User: What surface does this minibinder cover on its target, ATP synthase subunit delta from Burkholderiaceae?

Target: MAELSTIARPYAQAAFDVAKAENALPAWNEFLSAASAVAQNDEIRQLASNPSINVDQLNGVLTAAIKPTTDGMRNFLSAVVQADRVDALPAVFEAFVAHKHAFEGSADALIVSAFPLDVAQVQELKTALEQKLGKKLNPTVSVDSSLIGGFCVTVGDEVLDMSVRAKLARMQSALMA

Starting binder: NPSDDELYEAFMEYLGLDAEEEEEEEEYIERELAAAGNFTREQRRRLRRMILRIRRIILGLDQ

The two are predicted to dock like this:
């Protein structure tokens, strides 16, 4: 129905913006996929339309079925339930997937390496990161010997620090615990 | 190339520790229903069974 897809658009945009800001697109995709499937279940639809079931009860049942993993996902689900928009969740997922596909076309990556990298090494790292992150990358490379070894990659708001410096810091913290 | 930590996690997942996952799922469902409000014991039992059935369908059941 065109009206559900219209209602869904602002929710999908909000979910996408949060997922992008948290660098959590795969986790949000799983969450919204589960939310879509739960919303289409006949027993859930009967609960959502039952006037004896209050918002907190419906939210609890949906949280148990969907299993949101972050506070942002829980808050999103609560907002949908309070607005009585559970029936829009399938359209929200469809619109979110469209946003995700458009975004995954490419992304800029800043690679900071402890040592200079030649062209072949940059290409190998680019390929490995693209496989891990599920998107194409436009890398920019710089050198920072304070990393001691390895590299630190920034893609959007996500930082993947694989440097020797970071590993030593984690070992020190584990010993002090 | 994935890190050593990522390889370890992938290997442990491959070994299929599914029995622990089932116990965690039931415990999670019970906590959420208890927190949600004043359901009767019979309502909680029925909802737990419904939720487990729905989740098995959604998660692409290991048949």
């Amino acid at each position: 129905m065109a009206e559900l897809s219209t209602i869904a658009r602002p929710y999908a945009q909000a979910a996408f913006d949060v997922a992008k800001a948290e660098n959590a697109l795969p986790a949000w995709n799983e969450f919204l996929s589960a939310a879509s499937a739960v919303a289409q279940n006949d027993e859930i639809r009967q609960l959502a339309s039952n006037p004896s079931i209050n918002v907190d009860q419906l939210n609890g049942v949906l949280t148990a079925a969907i299993k949101p993993t972050t506070d942002g996902m829980r808050n999103f689900l609560s907002a949908v339930v309070q607005a009585d928009r559970v029936d829009a969740l399938p359209a929200v997922f469809e619109a979110f997937v469209a946003h995700k596909h458009a975004f995954e076309g490419s992304a800029d990556a800043l690679i900071v390496s402890a040592f200079p990298l030649d062209v072949a090494q940059v290409q190998e790292l680019k390929t490995a990161l693209e496989q891990k992150l599920g998107k194409k990358l436009n890398p920019t490379v710089s050198v920072d010997s304070s990393l001691i070894g390895g590299f630190c990659v920034t893609v959007g708001d996500e930082v993947l620090d694989m440097s020797v410096r970071a590993k030593l810091a984690r070992m020190q913290s584990a010993l002090m615990a | 190339n994935p890190s050593d930590d990522e390889l370890y996690e992938a290997f442990m997942e491959y070994l299929g520790l599914d029995a622990e996952e089932e116990e965690e799922e039931e415990e999670y469902i019970e906590r959420e229903l208890a927190a949600a409000g004043n359901f009767t014991r019979e309502q909680r039992r029925r909802l737990r069974r419904m939720i487990l059935r729905i989740r098995r369908i959604i998660l692409g059941l290991d048949q």

Reply: It covers a mostly helical, hydrophobic patch formed by the target's Ala34, Val38, Ile44, Val61, Ala64 and Ala65, bordered by polar Glu43, Gln57 and Lys67. The binder uses its second and third helices and the loop between them. All structures and binding changes here are computed, reflecting a model's assessment of each variant's interface rather than measurements.

User: What does the binder mutation Arg55Leu do?

Reply: Predicted affinity decreases. Arg55, in helix 3, hydrogen-bonds to the backbone of target Ala65, despite the nearby positive charge of target Lys67. Leucine cannot donate that bond, which may be why the variant has no reliable placement.

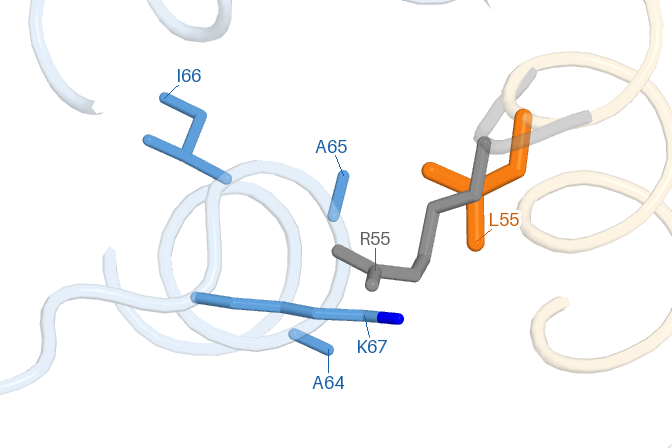
Arg55Leu is shown with the old side chain gray, the new one orange, and target residues including Ala65 and Lys67 blue. The close-ups each come from a single predicted structure, whose polar contacts are dashed; the text goes by what most predictions agree on, which may be fewer bonds.

User: What about Leu15Phe, Ala19Pro and Ile58Leu?

Reply: The variant comes out level in the prediction and is not kept. Binder positions 15 and 19 make no lasting target contact. In helix 3, Ile58 rests against target Ala34 and Val38, while the equally hydrophobic leucine retains only Ala34.

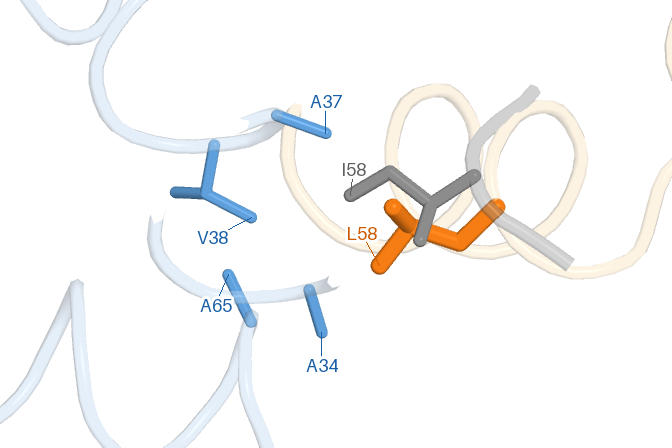
Ile58Leu appears beside target Ala34, Ala37 and Val38.

User: And Glu32Asp, Ala36Gly and Arg53Trp?

Reply: That set comes out behind in the prediction, with its docking uncertain. It shortens Glu32, which lies against target Thr63 and Ala64, and removes Arg53's salt bridge to target Glu43. Glycine may also loosen helix 2, but the effects cannot be separated.

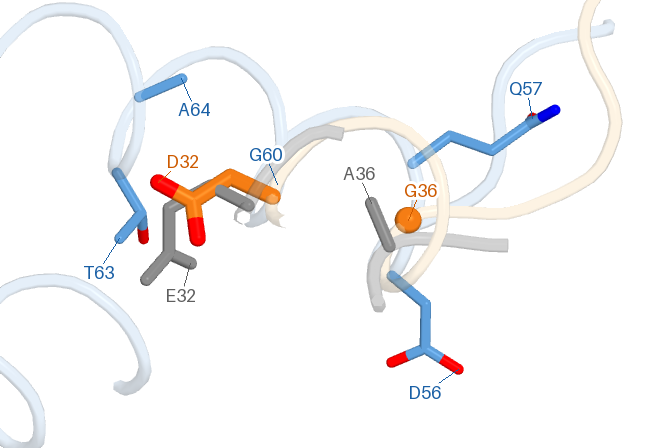
Glu32Asp and Ala36Gly are drawn with target Gln57, Gly60, Thr63 and Ala64.

User: How does Asn38Gly fare?

Reply: Predicted affinity increases, making this the current lead. The binder's loop asparagine only grazes target Gln57, whereas glycine hydrogen-bonds to it through the backbone. Glycine's conformational freedom probably lets the loop turn to make that bond.

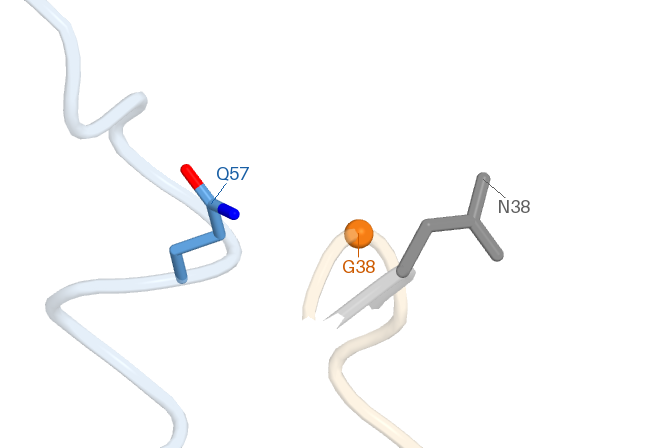
Asn38Gly is shown next to target Gln57.

User: What happens with Glu32Tyr, Ala36Val, Arg53Lys and Arg55Leu?

Reply: Predicted affinity decreases sharply, and no dependable binding geometry emerges. Helix 2 takes on bulk near target Gly60 and Thr63, while helix 3 loses the arginines that engage target Glu43 and Ala65. Arg55Leu, unfavorable alone, plausibly contributes.

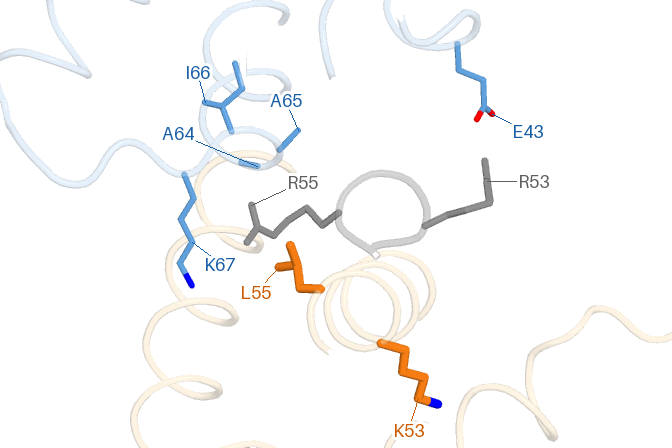
Arg55Leu and Arg53Lys are overlaid on the earlier design's pose, near target Glu43, Ala65 and Lys67.

User: And Arg48Lys?

Reply: Predicted affinity is essentially unchanged, so the current lead stays. This helix 3 swap preserves the positive charge, and neither side chain consistently reaches the target.

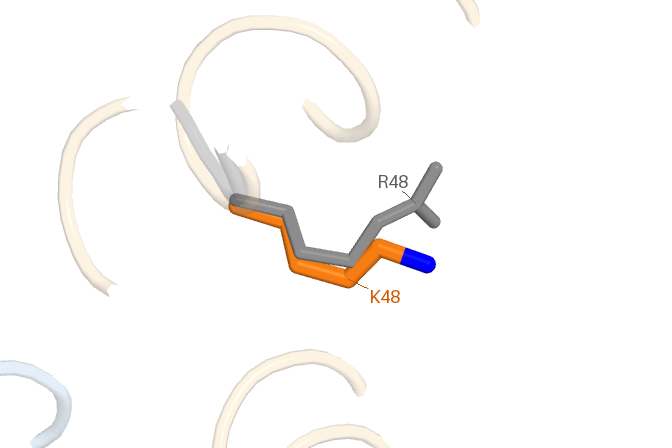
Arg48Lys is shown with no target residue close enough to draw.

User: What about Ala36Arg, Ile51Leu and Arg55Met?

Reply: They come out far behind in the prediction, leaving the binder's position unclear. Ala36 skims target Asp56, Gln57 and Gly60, where arginine may not fit. Leucine reshapes the side chain facing target Ala64 and Ala65, and methionine cannot supply Arg55's hydrogen bond. Any of these could matter.

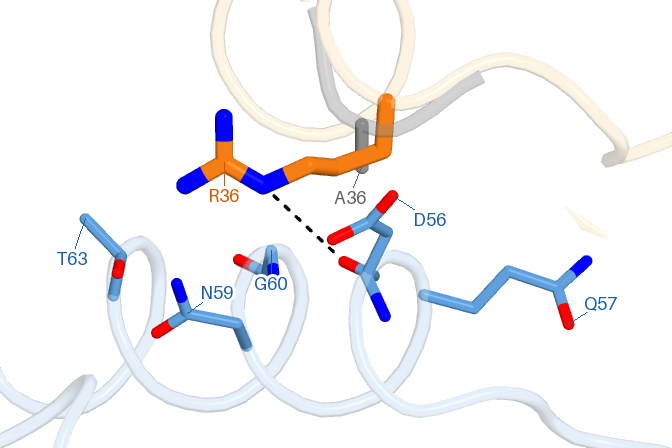
Ala36Arg appears with target Asp56, Gln57 and Gly60.

User: How do Tyr8Arg, Glu9Gln, Ile57Glu and Leu59Phe do?

Reply: The variant comes out ahead in the prediction, and all four mutations carry forward. Positions 8 and 9, in helix 1, stay off the interface. In helix 3, Glu57 now brushes target Asn41, Phe59 reaches target Ala34, and Ile58 picks up contact with target Val38. Broader hydrophobic coverage could explain the gain, though no mutation is isolated.

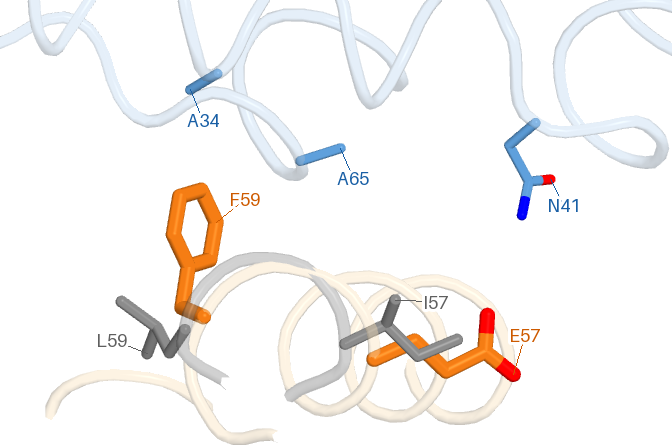
Leu59Phe and Ile57Glu are drawn with target Ala34, Asn41 and Ala65.

User: And Glu23Asp, Ala34Val and Arg48Lys in the binder?

Reply: Predicted affinity increases, and this becomes the current lead. None of these positions in helices 2 and 3 holds a target contact before or after, so contacts do not explain the result.

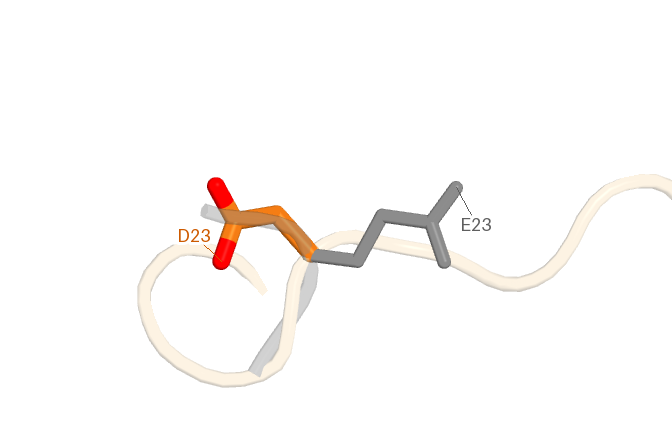
Glu23Asp is pictured without any target residue in range.

User: What do Tyr28Phe, Ala36Ser and Ile51Phe do together?

Reply: They come out well behind in the prediction, with no trustworthy docked arrangement. Phenylalanine lacks the hydroxyl through which Tyr28, in helix 2, bonds to the backbone of target Thr63. Ile51 nestles among target Val61, Ala64 and Ala65, where a ring may be too large, and serine adds polarity near target Gly60. Their individual shares are unknown.

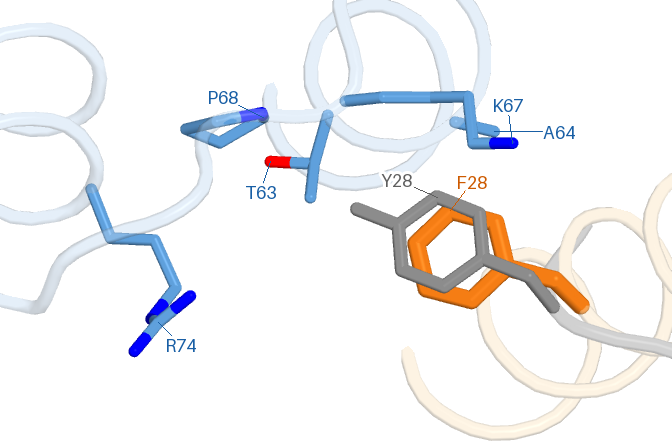
Tyr28Phe is shown beside target Thr63, Ala64 and Lys67.

User: What about Glu32Tyr alone?

Reply: Predicted affinity decreases. Tyrosine still lies against target Thr63 and Ala64, but gives up the salt bridge that Glu32 makes to target Arg74 in the current lead. Binder Tyr28 also loses its hydrogen bond, suggesting that the new ring disturbs its neighbor.

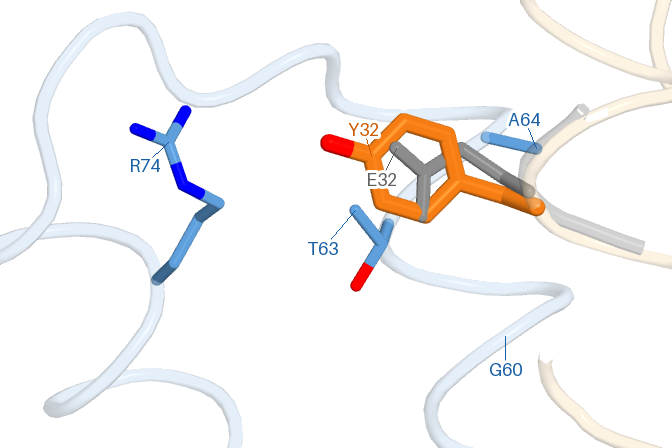
Glu32Tyr appears with target Thr63, Ala64 and Arg74.

User: And Asn1Ser, Arg46Gln, Leu61Pro and Asp62Asn?

Reply: This set comes out ahead in the prediction and joins the current lead. Binder position 46 is in helix 3, and the others are in the terminal loops. Neither the old nor the new residues steadily touch the target, leaving the gain unexplained.

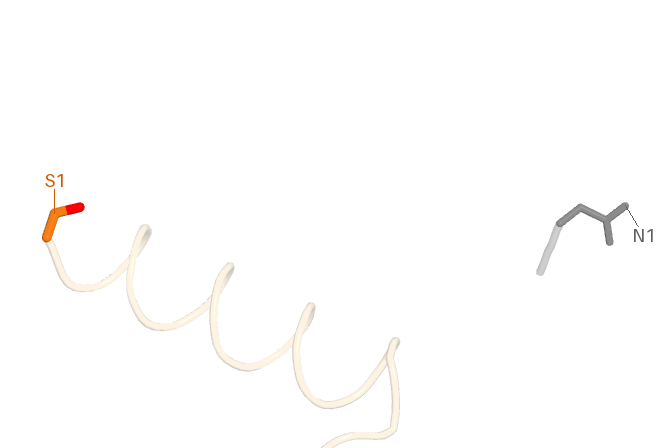
Asn1Ser is shown with the old binder laid onto the new pose and no target residue nearby.

User: How about Leu47Phe, Arg53Met and Phe59His?

Reply: Predicted affinity decreases substantially. Binder Phe47 keeps leucine's contact with target Val61 and adds the target's own Leu47. However, the salt bridge to target Glu43 disappears, His59 leaves target Ala34, and Ile58 loses target Val38. These losses along helix 3 may outweigh the added packing.

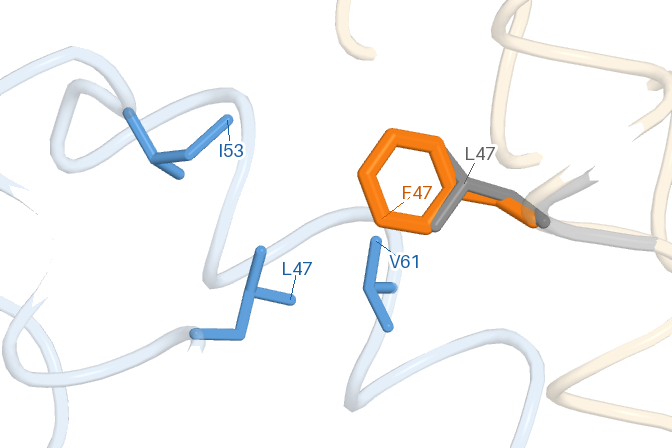
Leu47Phe is drawn among the target's Leu47, Ile53 and Val61.

User: What does Tyr28His do?

Reply: It comes out behind in the prediction. Histidine stays against target Lys67 but loses both the packing with target Ala64 and the bond to target Thr63. Its shorter side chain probably cannot reach as far as tyrosine's hydroxyl.

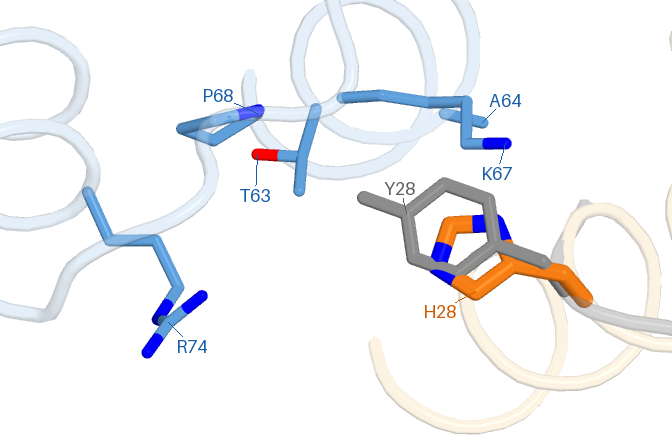
Tyr28His appears near target Thr63, Ala64 and Lys67.

User: And Ile54Gln?

Reply: There is a large decrease in predicted affinity. Ile54, in helix 3, sits against target Asn41 and Ile44. Glutamine hydrogen-bonds to that asparagine and touches target Val38, but leaves Ile44, while binder Ile51 loses target Val61. A new polar bond apparently cannot replace this hydrophobic fit.

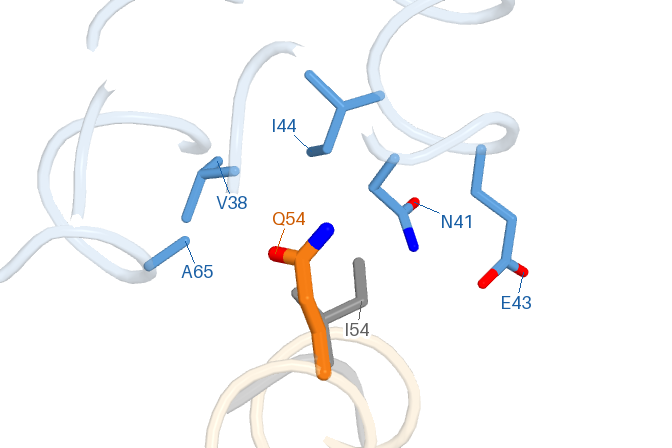
Ile54Gln is shown with target Val38, Asn41 and Ile44.

User: What about Tyr28Arg, Arg53Glu, Ile54Met and Ile58Arg?

Reply: The prediction puts this variant far behind. Arg28 bonds to the target backbone at Ala64 instead of Thr63, and brings positive charge close to target Lys67. Glu53 cannot pair with target Glu43, and Arg58 abandons target Ala37 and Val38. Binder Ile51 and Arg55 also lose some packing. Met54 adds contact with target Val38, and binder Glu25 gains a salt bridge to target Lys67, but these seem too little to compensate.

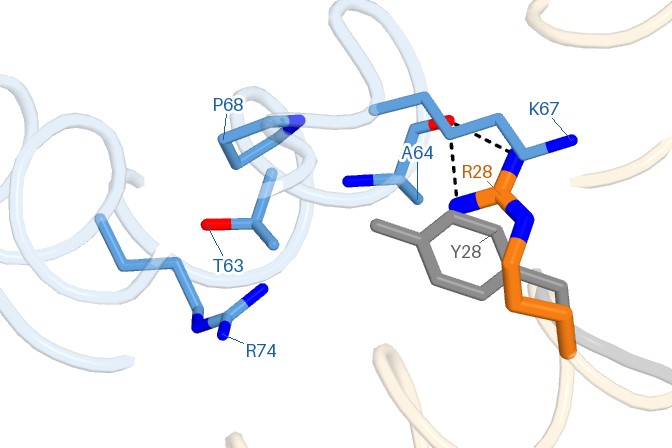
Tyr28Arg is drawn beside target Thr63, Ala64 and Lys67.

User: How do Tyr14Ala, Asp18Thr, Ile58Leu and Gly60Ala fare?

Reply: Predicted affinity decreases steeply, for reasons the contacts do not reveal. Leu58 covers target Ala37 and Val38 as isoleucine does, and the other positions remain off the interface. An effect on the binder's own fold is possible.

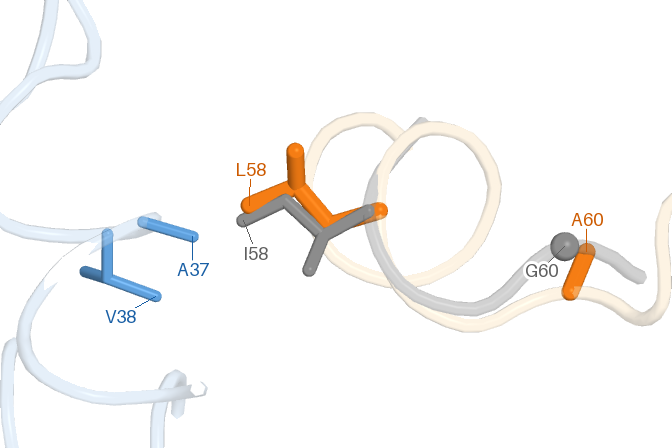
Ile58Leu and Gly60Ala appear with target Ala37 and Val38.

User: Which design is best overall?

Reply: The current lead, completed by Asn1Ser, Arg46Gln, Leu61Pro and Asp62Asn, comes out far ahead of the start in the prediction, with a confidently modelled interface.

Its sequence is: SPSDDELRQAFMEYLGLDAEEEDEEEEYIERELVAAGGFTREQRRQLKRMILRIRREIFGPNQ

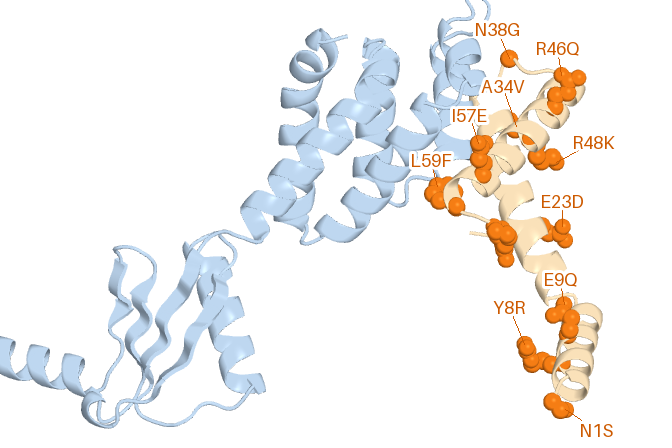
The final complex shows the target in pale blue and the binder in pale orange, with side chains that differ from the start as orange spheres.

User: What does this target want from a binder?

Reply: The predictions favor a hydrophobic center, with binder Leu33, Phe39, Leu47 and Ile51 around target Val61, and Ile54 against target Ile44. Nonpolar Ile58 and Phe59 extend that cover over target Ala34, Ala37 and Val38.

At the rim, they favor well-placed polar groups. Tyr28 and Arg55 reach the target backbone at Thr63 and Ala65, Arg53 pairs with target Glu43, and Gly38 offers its backbone to target Gln57. Glutamate is preferred over tyrosine at binder position 32.

Single mutations also argue against polar glutamine at binder position 54, shorter histidine at 28 and nonpolar leucine at 55. Replacing Ala36, Ile51 or Arg53 looks risky too, though that evidence comes only from combined mutations.